# Designing a nanobody against a glycerol-3-phosphate dehydrogenase domain

The target is a glycerol-3-phosphate dehydrogenase NAD-dependent N-terminal domain-containing protein from Gammaproteobacteria.

Target sequence: MKRSKISVLGGGSWGTTTASVISRQCNAVLWARDAQIVDEINQDHTNTRYLPDATLHPKLTATTALNVAVEHADAVLIAVPSSHFREVLVNALPDMPRTFR

Starting nanobody, numbered sequentially: DVQLQESGGGLVQAGGSLRLSCAASGSFSRFIFTGWWRQAPGKEREFVARISYTKRTDLADSVKGRFTISIDSAENTLALQMNRLKPEDTAVYYCFAKTFDEYWGQGTQVTVSS

Co-folded model of the target and the binder:
Amino acid sequence: MKRSKISVLGGGSWGTTTASVISRQCNAVLWARDAQIVDEINQDHTNTRYLPDATLHPKLTATTALNVAVEHADAVLIAVPSSHFREVLVNALPDMPRTFR
Amino acid sequence: DVQLQESGGGLVQAGGSLRLSCAASGSFSRFIFTGWWRQAPGKEREFVARISYTKRTDLADSVKGRFTISIDSAENTLALQMNRLKPEDTAVYYCFAKTFDEYWGQGTQVTVSS
């Protein structure tokens, strides 16, 4: 049975925590704007800027490429501050599966 | 549905070199990681090398300094350059790619004779 593909948009404390928890049951990808955060998650399984003492699930991966995060996702969770919500959604929509629209 | 196909395996004498290639049915830029694993007869599949979409590389300690992983964006191929080969490198080498799921090729045999 294939695990669900879940993307989480936003690399802050809430987005990172949610993505790490989801990775226990699903195939999760975190999107974040900051390449240093993305590299740290992928290489060290940490996000020291937002979660300084946490080790993240080793299967969680991250990307700065919004199209990569959403193109084949079964679900997309928006975890950016509300002031950025519309911008992120508008930029992600062209690459989302048609079943989301 | 991603399909991966390895090529470049073969028989080589110890100390020699081989270059493995992997072609994908889609662009390698779609993957967060791509890389190579290997499996010797009677052993578990083991990590060899991976490269991220930002071009950062990780190699197993046993191959550091001898193997190089790269992506040729123009030809859309993943490569593993293997130098100073040892009999212990004899294995089936598998290309893999990961975004949400892991995708695997069918494997290519590398045999290093003494």
């Amino acid at each position: 049975m294939k695990r669900s593909k879940i993307s989480v948009l936003g690399g802050g404390s809430w987005g990172t925590t949610t993505a790490s928890v989801i990775s226990r049951q699903c195939n999760a990808v975190l999107w974040a704007r900051d390449a240093q955060i993305v590299d740290e998650i992928n290489q060290d399984h940490t996000n020291t800027r937002y979660l300084p003492d946490a080790t993240l699930h080793p299967k969680l991966t991250a990307t700065t490429a919004l199209n990569v995060a959403v193109e084949h996702a079964d679900a997309v969770l928006i975890a950016v501050p509300s002031s950025h919500f519309r911008e992120v959604l508008v930029n992600a929509l062209p690459d989302m599966p048609r079943t989301f629209r | 549905d991603v399909q991966l196909q390895e090529s470049g395996g073969g028989l080589v004498q110890a100390g020699g070199s081989l270059r493995l290639s992997c072609a994908a049915s889609g662009s390698f830029s779609r993957f967060i990681f791509t890389g190579w694993w290997r499996q010797a007869p009677g052993k578990e599949r083991e990590f060899v090398a991976r490269i991220s979409y930002t071009k950062r590389t990780d190699l197993a300690d046993s191959v550091k300094g001898r193997f190089t992983i790269s992506i040729d964006s123009a030809e859309n191929t993943l490569a593993l350059q293997m130098n100073r080969l040892k009999p212990e490198d004899t294995a089936v080498y598998y290309c893999f790619a990961k975004t949400f799921d892991e995708y695997w090729g069918q494997g290519t045999q590398v045999t290093v004779s003494s």

Every structure and binding change here comes from computation, and none has been measured.

## 1. F100R

Q: The binder's F100, in CDR3, lies against target K5, I6, S7, N27, V29, A69 and A73, and its backbone hydrogen-bonds to N27. How does F100R fare?

A: The candidate comes out behind in the prediction, with no reliable pose. A charged side chain probably suits this largely nonpolar pocket poorly.

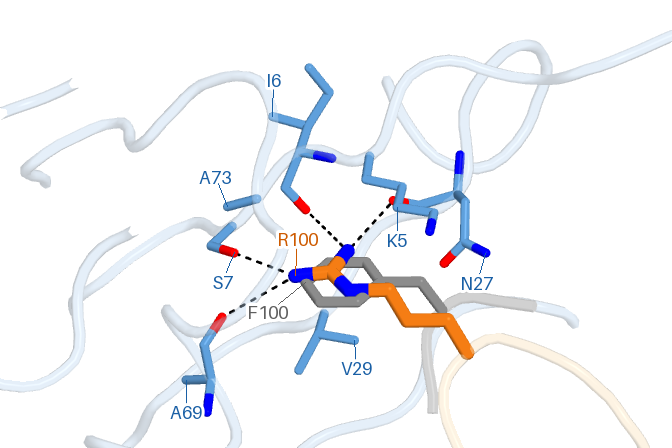
F100R near target K5, I6, N27 and V29, with the old side chain gray, the new one orange and target residues blue. In every panel, a dashed line is a polar contact in that particular model; the text counts only contacts that most of the models share.

## 2. F33D, Y53F, F100G

Q: Binder F33 rests on target N42 and T61, while binder Y53 touches target V38 and hydrogen-bonds to T63 and T64. What follows from F33D, Y53F and F100G?

A: The prediction puts this candidate far behind, its placement uncertain. It loses two rings and a hydroxyl together, so the cost cannot be apportioned.

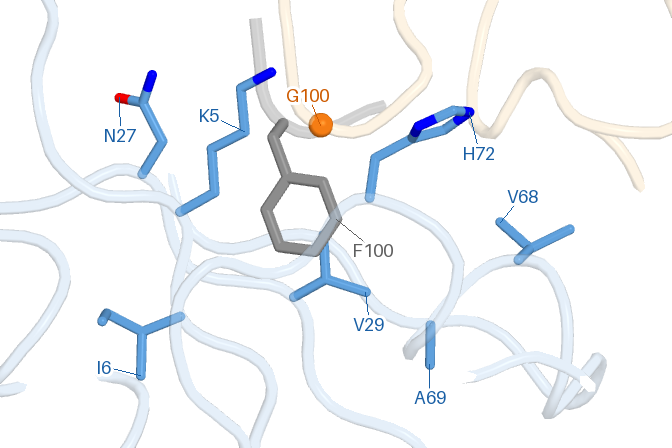
F100G laid onto the earlier design's pose, near target K5, I6, N27 and V29.

## 3. F100G

Q: What if F100G alone removes the binder's ring from the pocket?

A: Again the candidate comes out far behind, without a trustworthy pose. Glycine likely leaves the pocket empty and loosens the loop, which could also account for the previous result.

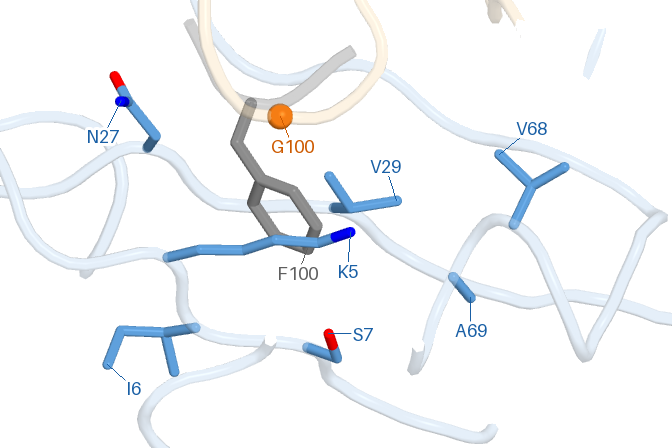
F100G beside target I6, S7, N27 and V29.

## 4. S29Q, I32Y, R50H

Q: Binder I32 sits on target V29, T61 and T63. Binder S29 grazes target V68, and binder R50 brushes target N42 and Q43. How do S29Q, I32Y and R50H do?

A: They land far behind in the prediction, and the complex is poorly defined. Tyrosine may crowd the space at binder position 32, though no edit is isolated.

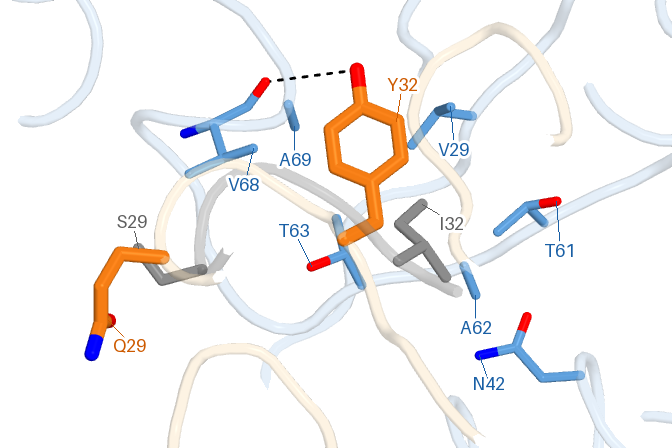
I32Y and S29Q near target V29, T61, T63 and V68.

## 5. R30A, D58G, F100M

Q: Binder R30 hydrogen-bonds to target H72, binder D58 just reaches target Q43, and binder F100 fills its pocket. What do R30A, D58G and F100M bring?

A: This candidate falls far behind, with no dependable binding pose. Losing arginine's bond or exchanging a rigid ring for flexible methionine could each contribute.

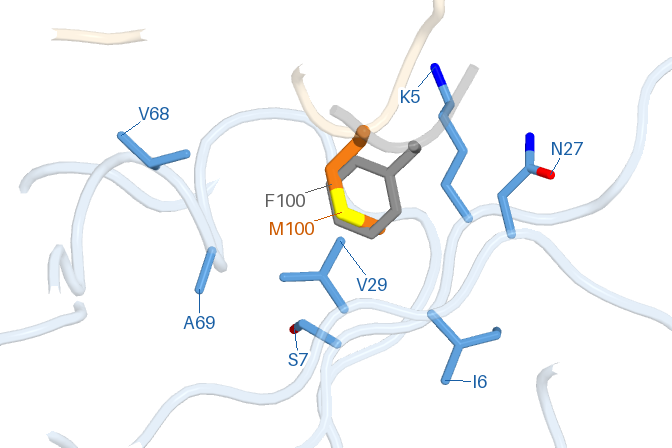
F100M among target K5, I6, N27 and V29.

## 6. I32T, T54G, F100Y

Q: Binder T54 hydrogen-bonds to target D39, while binder I32 and F100 supply nonpolar packing. Where do I32T, T54G and F100Y leave the design?

A: It comes out behind in the prediction, with its position unresolved. Plausibly, the new hydroxyls fit their surroundings poorly, or the bond to target D39 is missed.

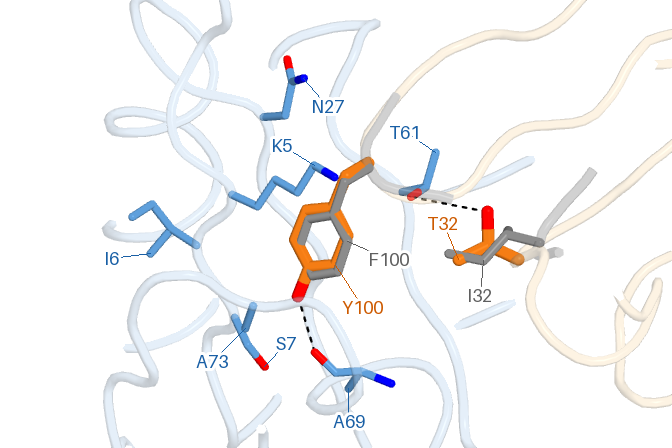
F100Y and I32T with target K5, I6, N27 and T61.

## 7. F100L

Q: How does F100L compare with the binder's phenylalanine in the pocket around target V29?

A: It comes out about level, and the starting sequence remains the working design. Leucine touches target K5, A28, V29 and A73. Binder I32 gains contact with target V68, while binder D101 loses its hydrogen bond to target N27. Apparently the pocket does not strictly require an aromatic ring.

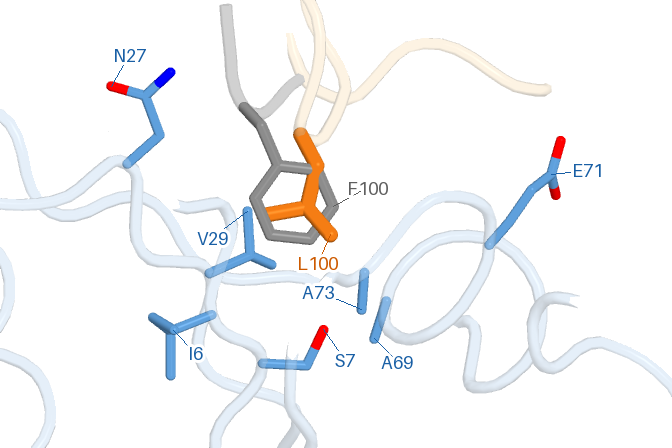
F100L near target I6, N27, V29 and A73.

## 8. F100W

Q: What happens when F100W puts a larger ring system where the binder meets target I6 and V29?

A: The candidate ends up behind in the prediction, and no convincing pose emerges. Since phenylalanine and leucine both fit, tryptophan is probably too bulky.

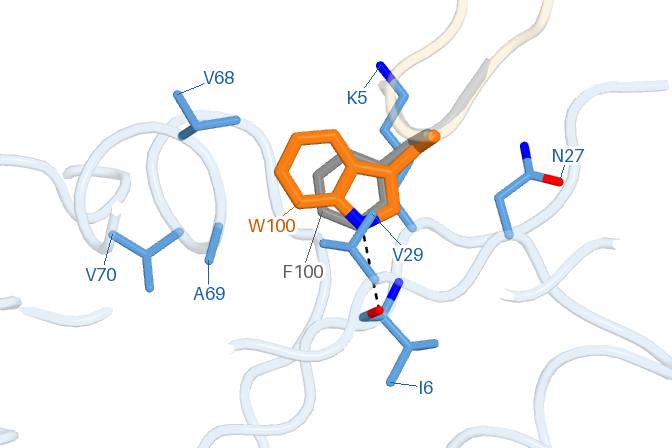
F100W beside target K5, I6, V29 and A69.

## 9. T99V

Q: Binder T99 only skims target V29, T61 and V68. What does T99V, replacing a hydroxyl with a methyl group, do?

A: It comes out ahead in the prediction and becomes the working design. Valine makes the same faint contacts, so these do not explain the gain. A nonpolar group may simply sit more comfortably near the target's valines.

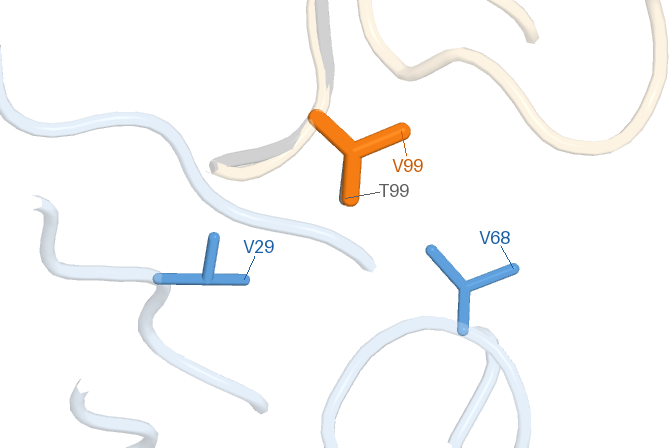
T99V with target V29 and V68.

## 10. F33L, R56K, D58S

Q: Binder F33 contacts target N42 and T61. Binder R56 forms a salt bridge with target D39 and leans on Q43, which binder D58 grazes. How do F33L, R56K and D58S fare?

A: The prediction places them ahead, and all three enter the working design. Leucine keeps the ring's partners, lysine rests on target D39 and Q43 without the salt bridge, and serine has no lasting contact. Binder I32 adds target A62 and V68, and binder K98 hydrogen-bonds to the backbone of target K59. The binder may be settling more snugly, but no single edit can take credit.

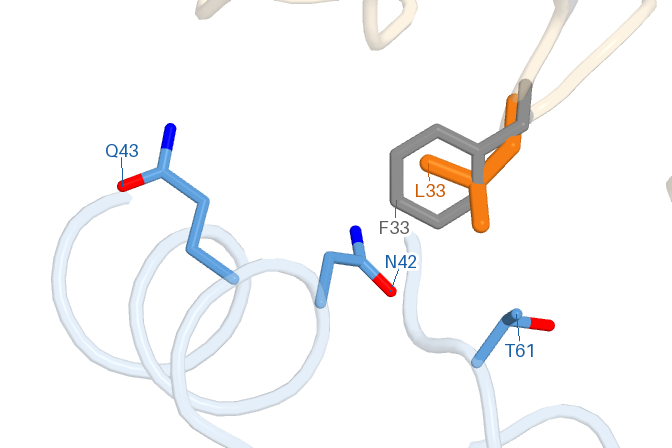
F33L near target N42, Q43 and T61.

## 11. V99T, F100L, E102G

Q: Binder V99 skims target V29, T61 and V68, binder F100 occupies its pocket, and binder E102 pairs with the charge of target K59. What comes of V99T, F100L and E102G?

A: The candidate drops far behind, lacking a credible pose. F100L alone made little difference earlier, so suspicion falls on undoing T99V and losing the salt bridge, or on the combination.

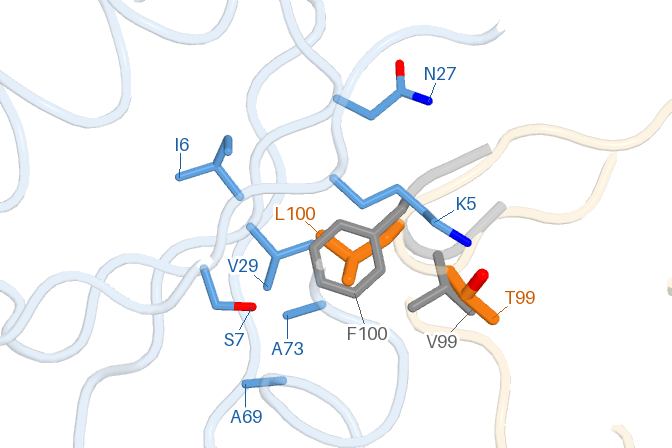
F100L and V99T near target K5, N27, V29 and A73.

## 12. I32N, K56R, F100W

Q: Binder I32 now spans target V29, T61, A62, T63 and V68, binder K56 lies on target D39 and Q43, and binder F100 holds the pocket. How do I32N, K56R and F100W perform?

A: They come out far behind in the prediction, with the docking uncertain. Tryptophan already did poorly alone, and polar asparagine at a packing position may add to the cost.

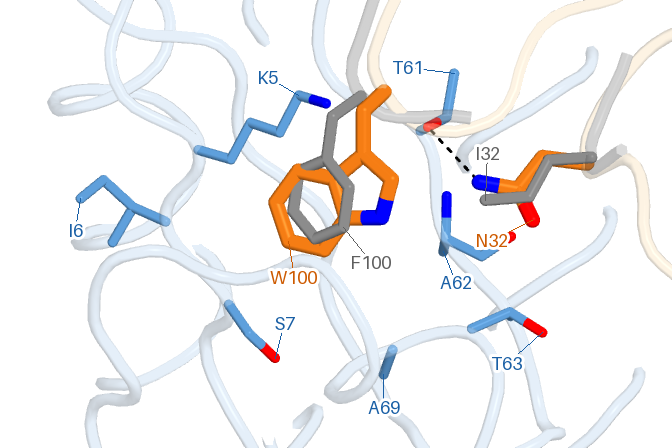
F100W and I32N with target K5, I6, T61 and T63.

## 13. Y53D, K56R, K98Q

Q: Binder Y53 touches target V38 and T63 and hydrogen-bonds to T64. Binder K56 meets target D39 and Q43, while binder K98 rests on target T61 and bonds to K59's backbone. What about Y53D, K56R and K98Q?

A: The prediction is roughly unchanged, so the working design stays. Aspartate hydrogen-bonds to target T63, arginine keeps lysine's partners, and glutamine makes only glancing contact. Binder I32 loses target T61 and A62. The tyrosine seems dispensable, although opposing effects could be cancelling.

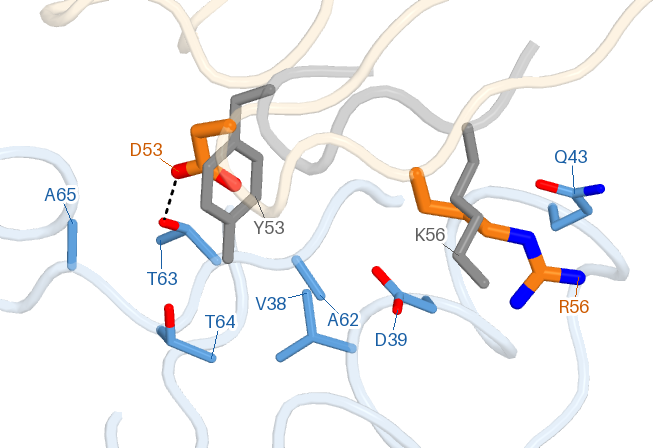
Y53D and K56R near target V38, D39, Q43 and T63.

## 14. I32V, S52A, Y53N

Q: Binder I32 covers the patch around target T63, binder Y53 reaches target V38, T63 and T64, and binder S52 has no consistent partner. What results from I32V, S52A and Y53N?

A: This candidate comes out ahead in the prediction and is the new working design. Valine packs against target T63 alone, alanine brushes target D39 and N42, and asparagine grazes target T63, A65 and V68. These sparser contacts do not explain the gain. Smaller side chains may relieve crowding, but their individual effects are unknown.

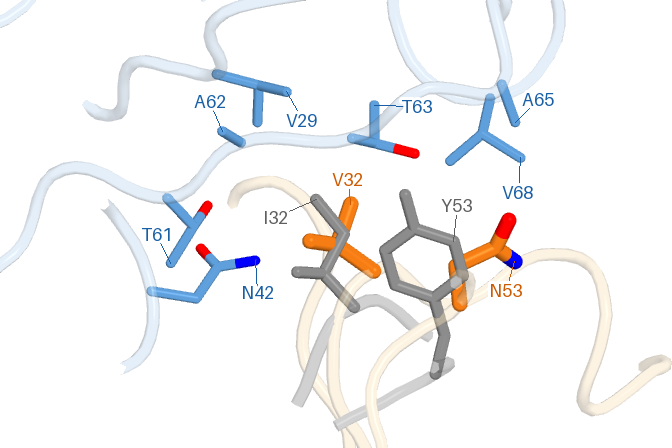
I32V and Y53N beside target V29, T63, A65 and V68.

## 15. V32M

Q: Binder V32 rests on target T63. What does the longer side chain of V32M do?

A: It puts the candidate far behind. Methionine reaches target V29, T61, A62, T63 and V68, and binder N53 gains a hydrogen bond to target T63. However, binder F100 loses its backbone bond to target N27. Isoleucine touched the same patch with that bond intact, so methionine's length may be displacing CDR3.

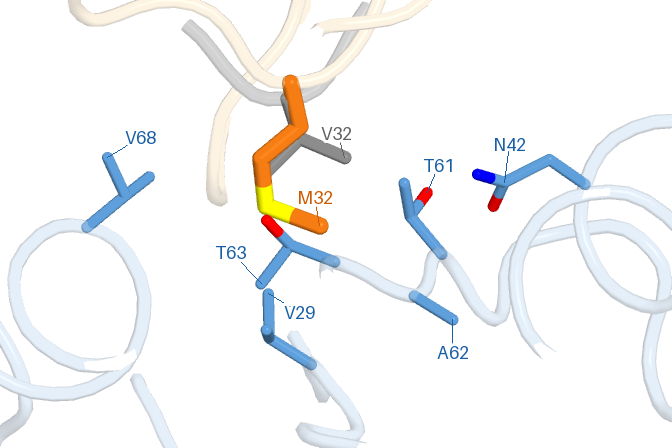
V32M among target V29, T61, A62, T63 and V68.

## 16. A52L

Q: Binder A52 lightly touches target D39 and N42. How does A52L fare?

A: Leucine comes out behind in the prediction. It presses on both target residues, while a hydrogen bond that binder S58 makes to target Q43 in the working design disappears. Nonpolar bulk probably crowds this polar helix face.

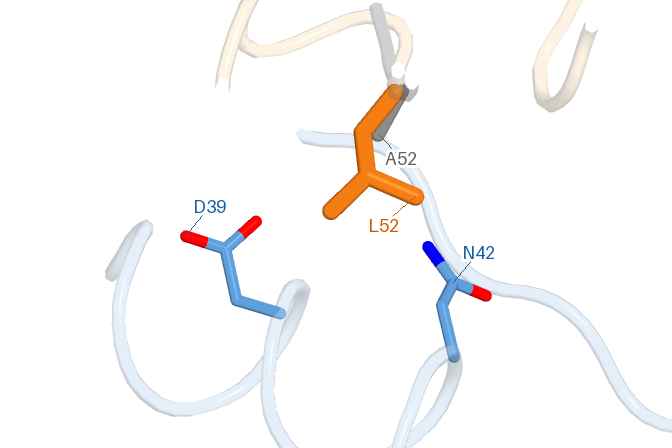
A52L with target D39 and N42.

## 17. L33R, F100R, E102N

Q: Binder L33 rests on target N42, binder F100 fills the pocket, and binder E102 forms a salt bridge with target K59. What follows from L33R, F100R and E102N?

A: The prediction leaves this candidate far behind and without a settled pose. F100R was already unfavorable alone, and the other edits may compound that by altering packing and removing a charge pair.

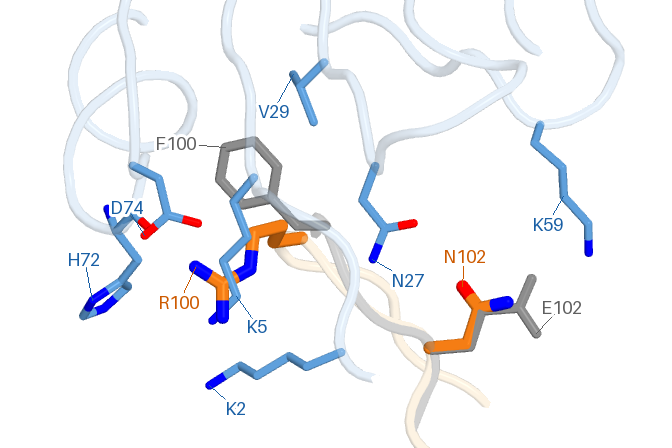
F100R and E102N laid onto the earlier design's pose, near target K5, N27, V29 and K59.

## 18. V32F

Q: What happens when V32F places a ring where the binder's valine meets target T63?

A: The candidate comes out far behind in the prediction. The ring contacts target V29, T61, T63, V68 and A69, and binder N53 and K98 gain hydrogen bonds to target T63 and T61, respectively. As with methionine, binder F100 loses its backbone bond to target N27, suggesting that bulk here disturbs the CDR3 anchor.

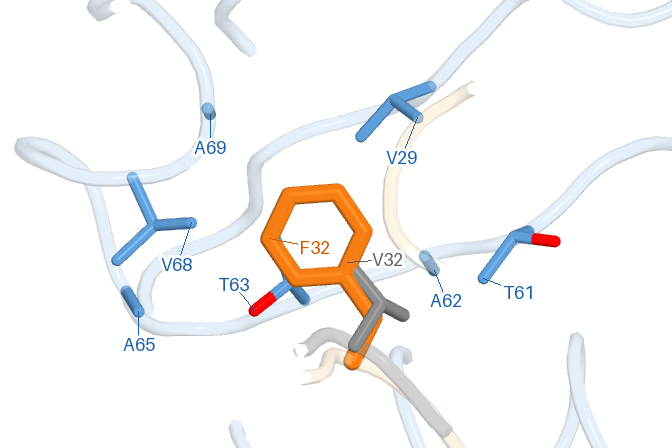
V32F near target V29, T61, T63, V68 and A69.

## 19. R30S, V32I, K98Q

Q: Binder R30 now forms a salt bridge with target E71, binder V32 touches target T63, and binder K98 contacts target T61 and the K59 backbone. How do R30S, V32I and K98Q do?

A: Together they come out behind. Isoleucine reaches target V29, T63 and V68, but serine only grazes target V68 and glutamine only skims target T61. The lost salt bridge and backbone bond are plausible causes, though neither is isolated.

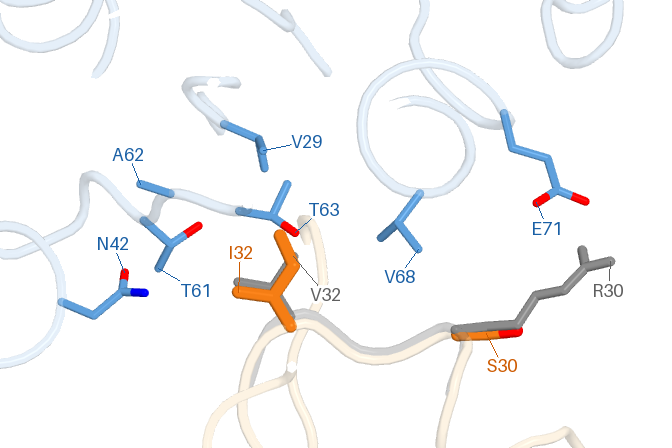
V32I and R30S with target V29, T63, V68 and E71.

## What the predictions favor

The best design is candidate 14, which carries I32V, F33L, S52A, Y53N, R56K, D58S and T99V. It comes out far ahead of the start in predicted binding, with a confidently modelled interface.

Final sequence: DVQLQESGGGLVQAGGSLRLSCAASGSFSRFVLTGWWRQAPGKEREFVARIANTKKTSLADSVKGRFTISIDSAENTLALQMNRLKPEDTAVYYCFAKVFDEYWGQGTQVTVSS

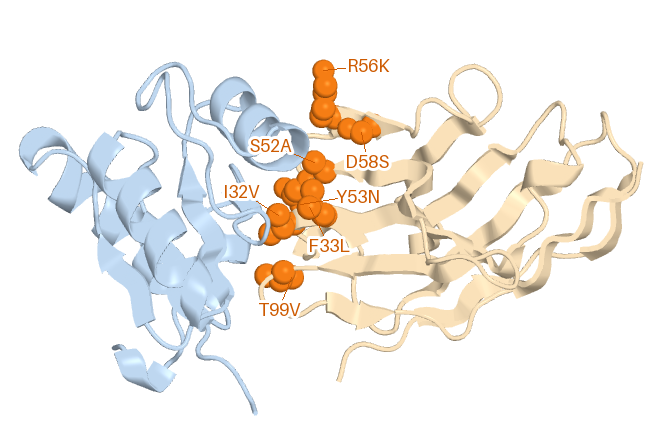
The final complex, with the target pale blue, the binder pale orange and side chains that differ from the start as orange spheres.

The predictions favor a medium-sized hydrophobic anchor at binder position 100, in the pocket around target I6, V29 and A73, with its backbone bonded to target N27. Phenylalanine serves and leucine is comparable, while glycine, arginine and tryptophan are best avoided. Valine is preferred to threonine at neighboring position 99.

Binder positions 32 and 52 appear to need small side chains, such as valine against target T63 and alanine beside target D39 and N42. Methionine or phenylalanine at 32 and leucine at 52 add contacts yet lower predicted binding.

Around the anchor, the favored design pairs binder R30, D101 and E102 with the opposite charges of target E71, K5 and K59. Binder K98 bonds to the target K59 backbone, and binder L33, T54, K56 and S58 meet the target helix at D39, N42 and Q43. These surrounding positions are not tested singly, so their individual worth is less certain.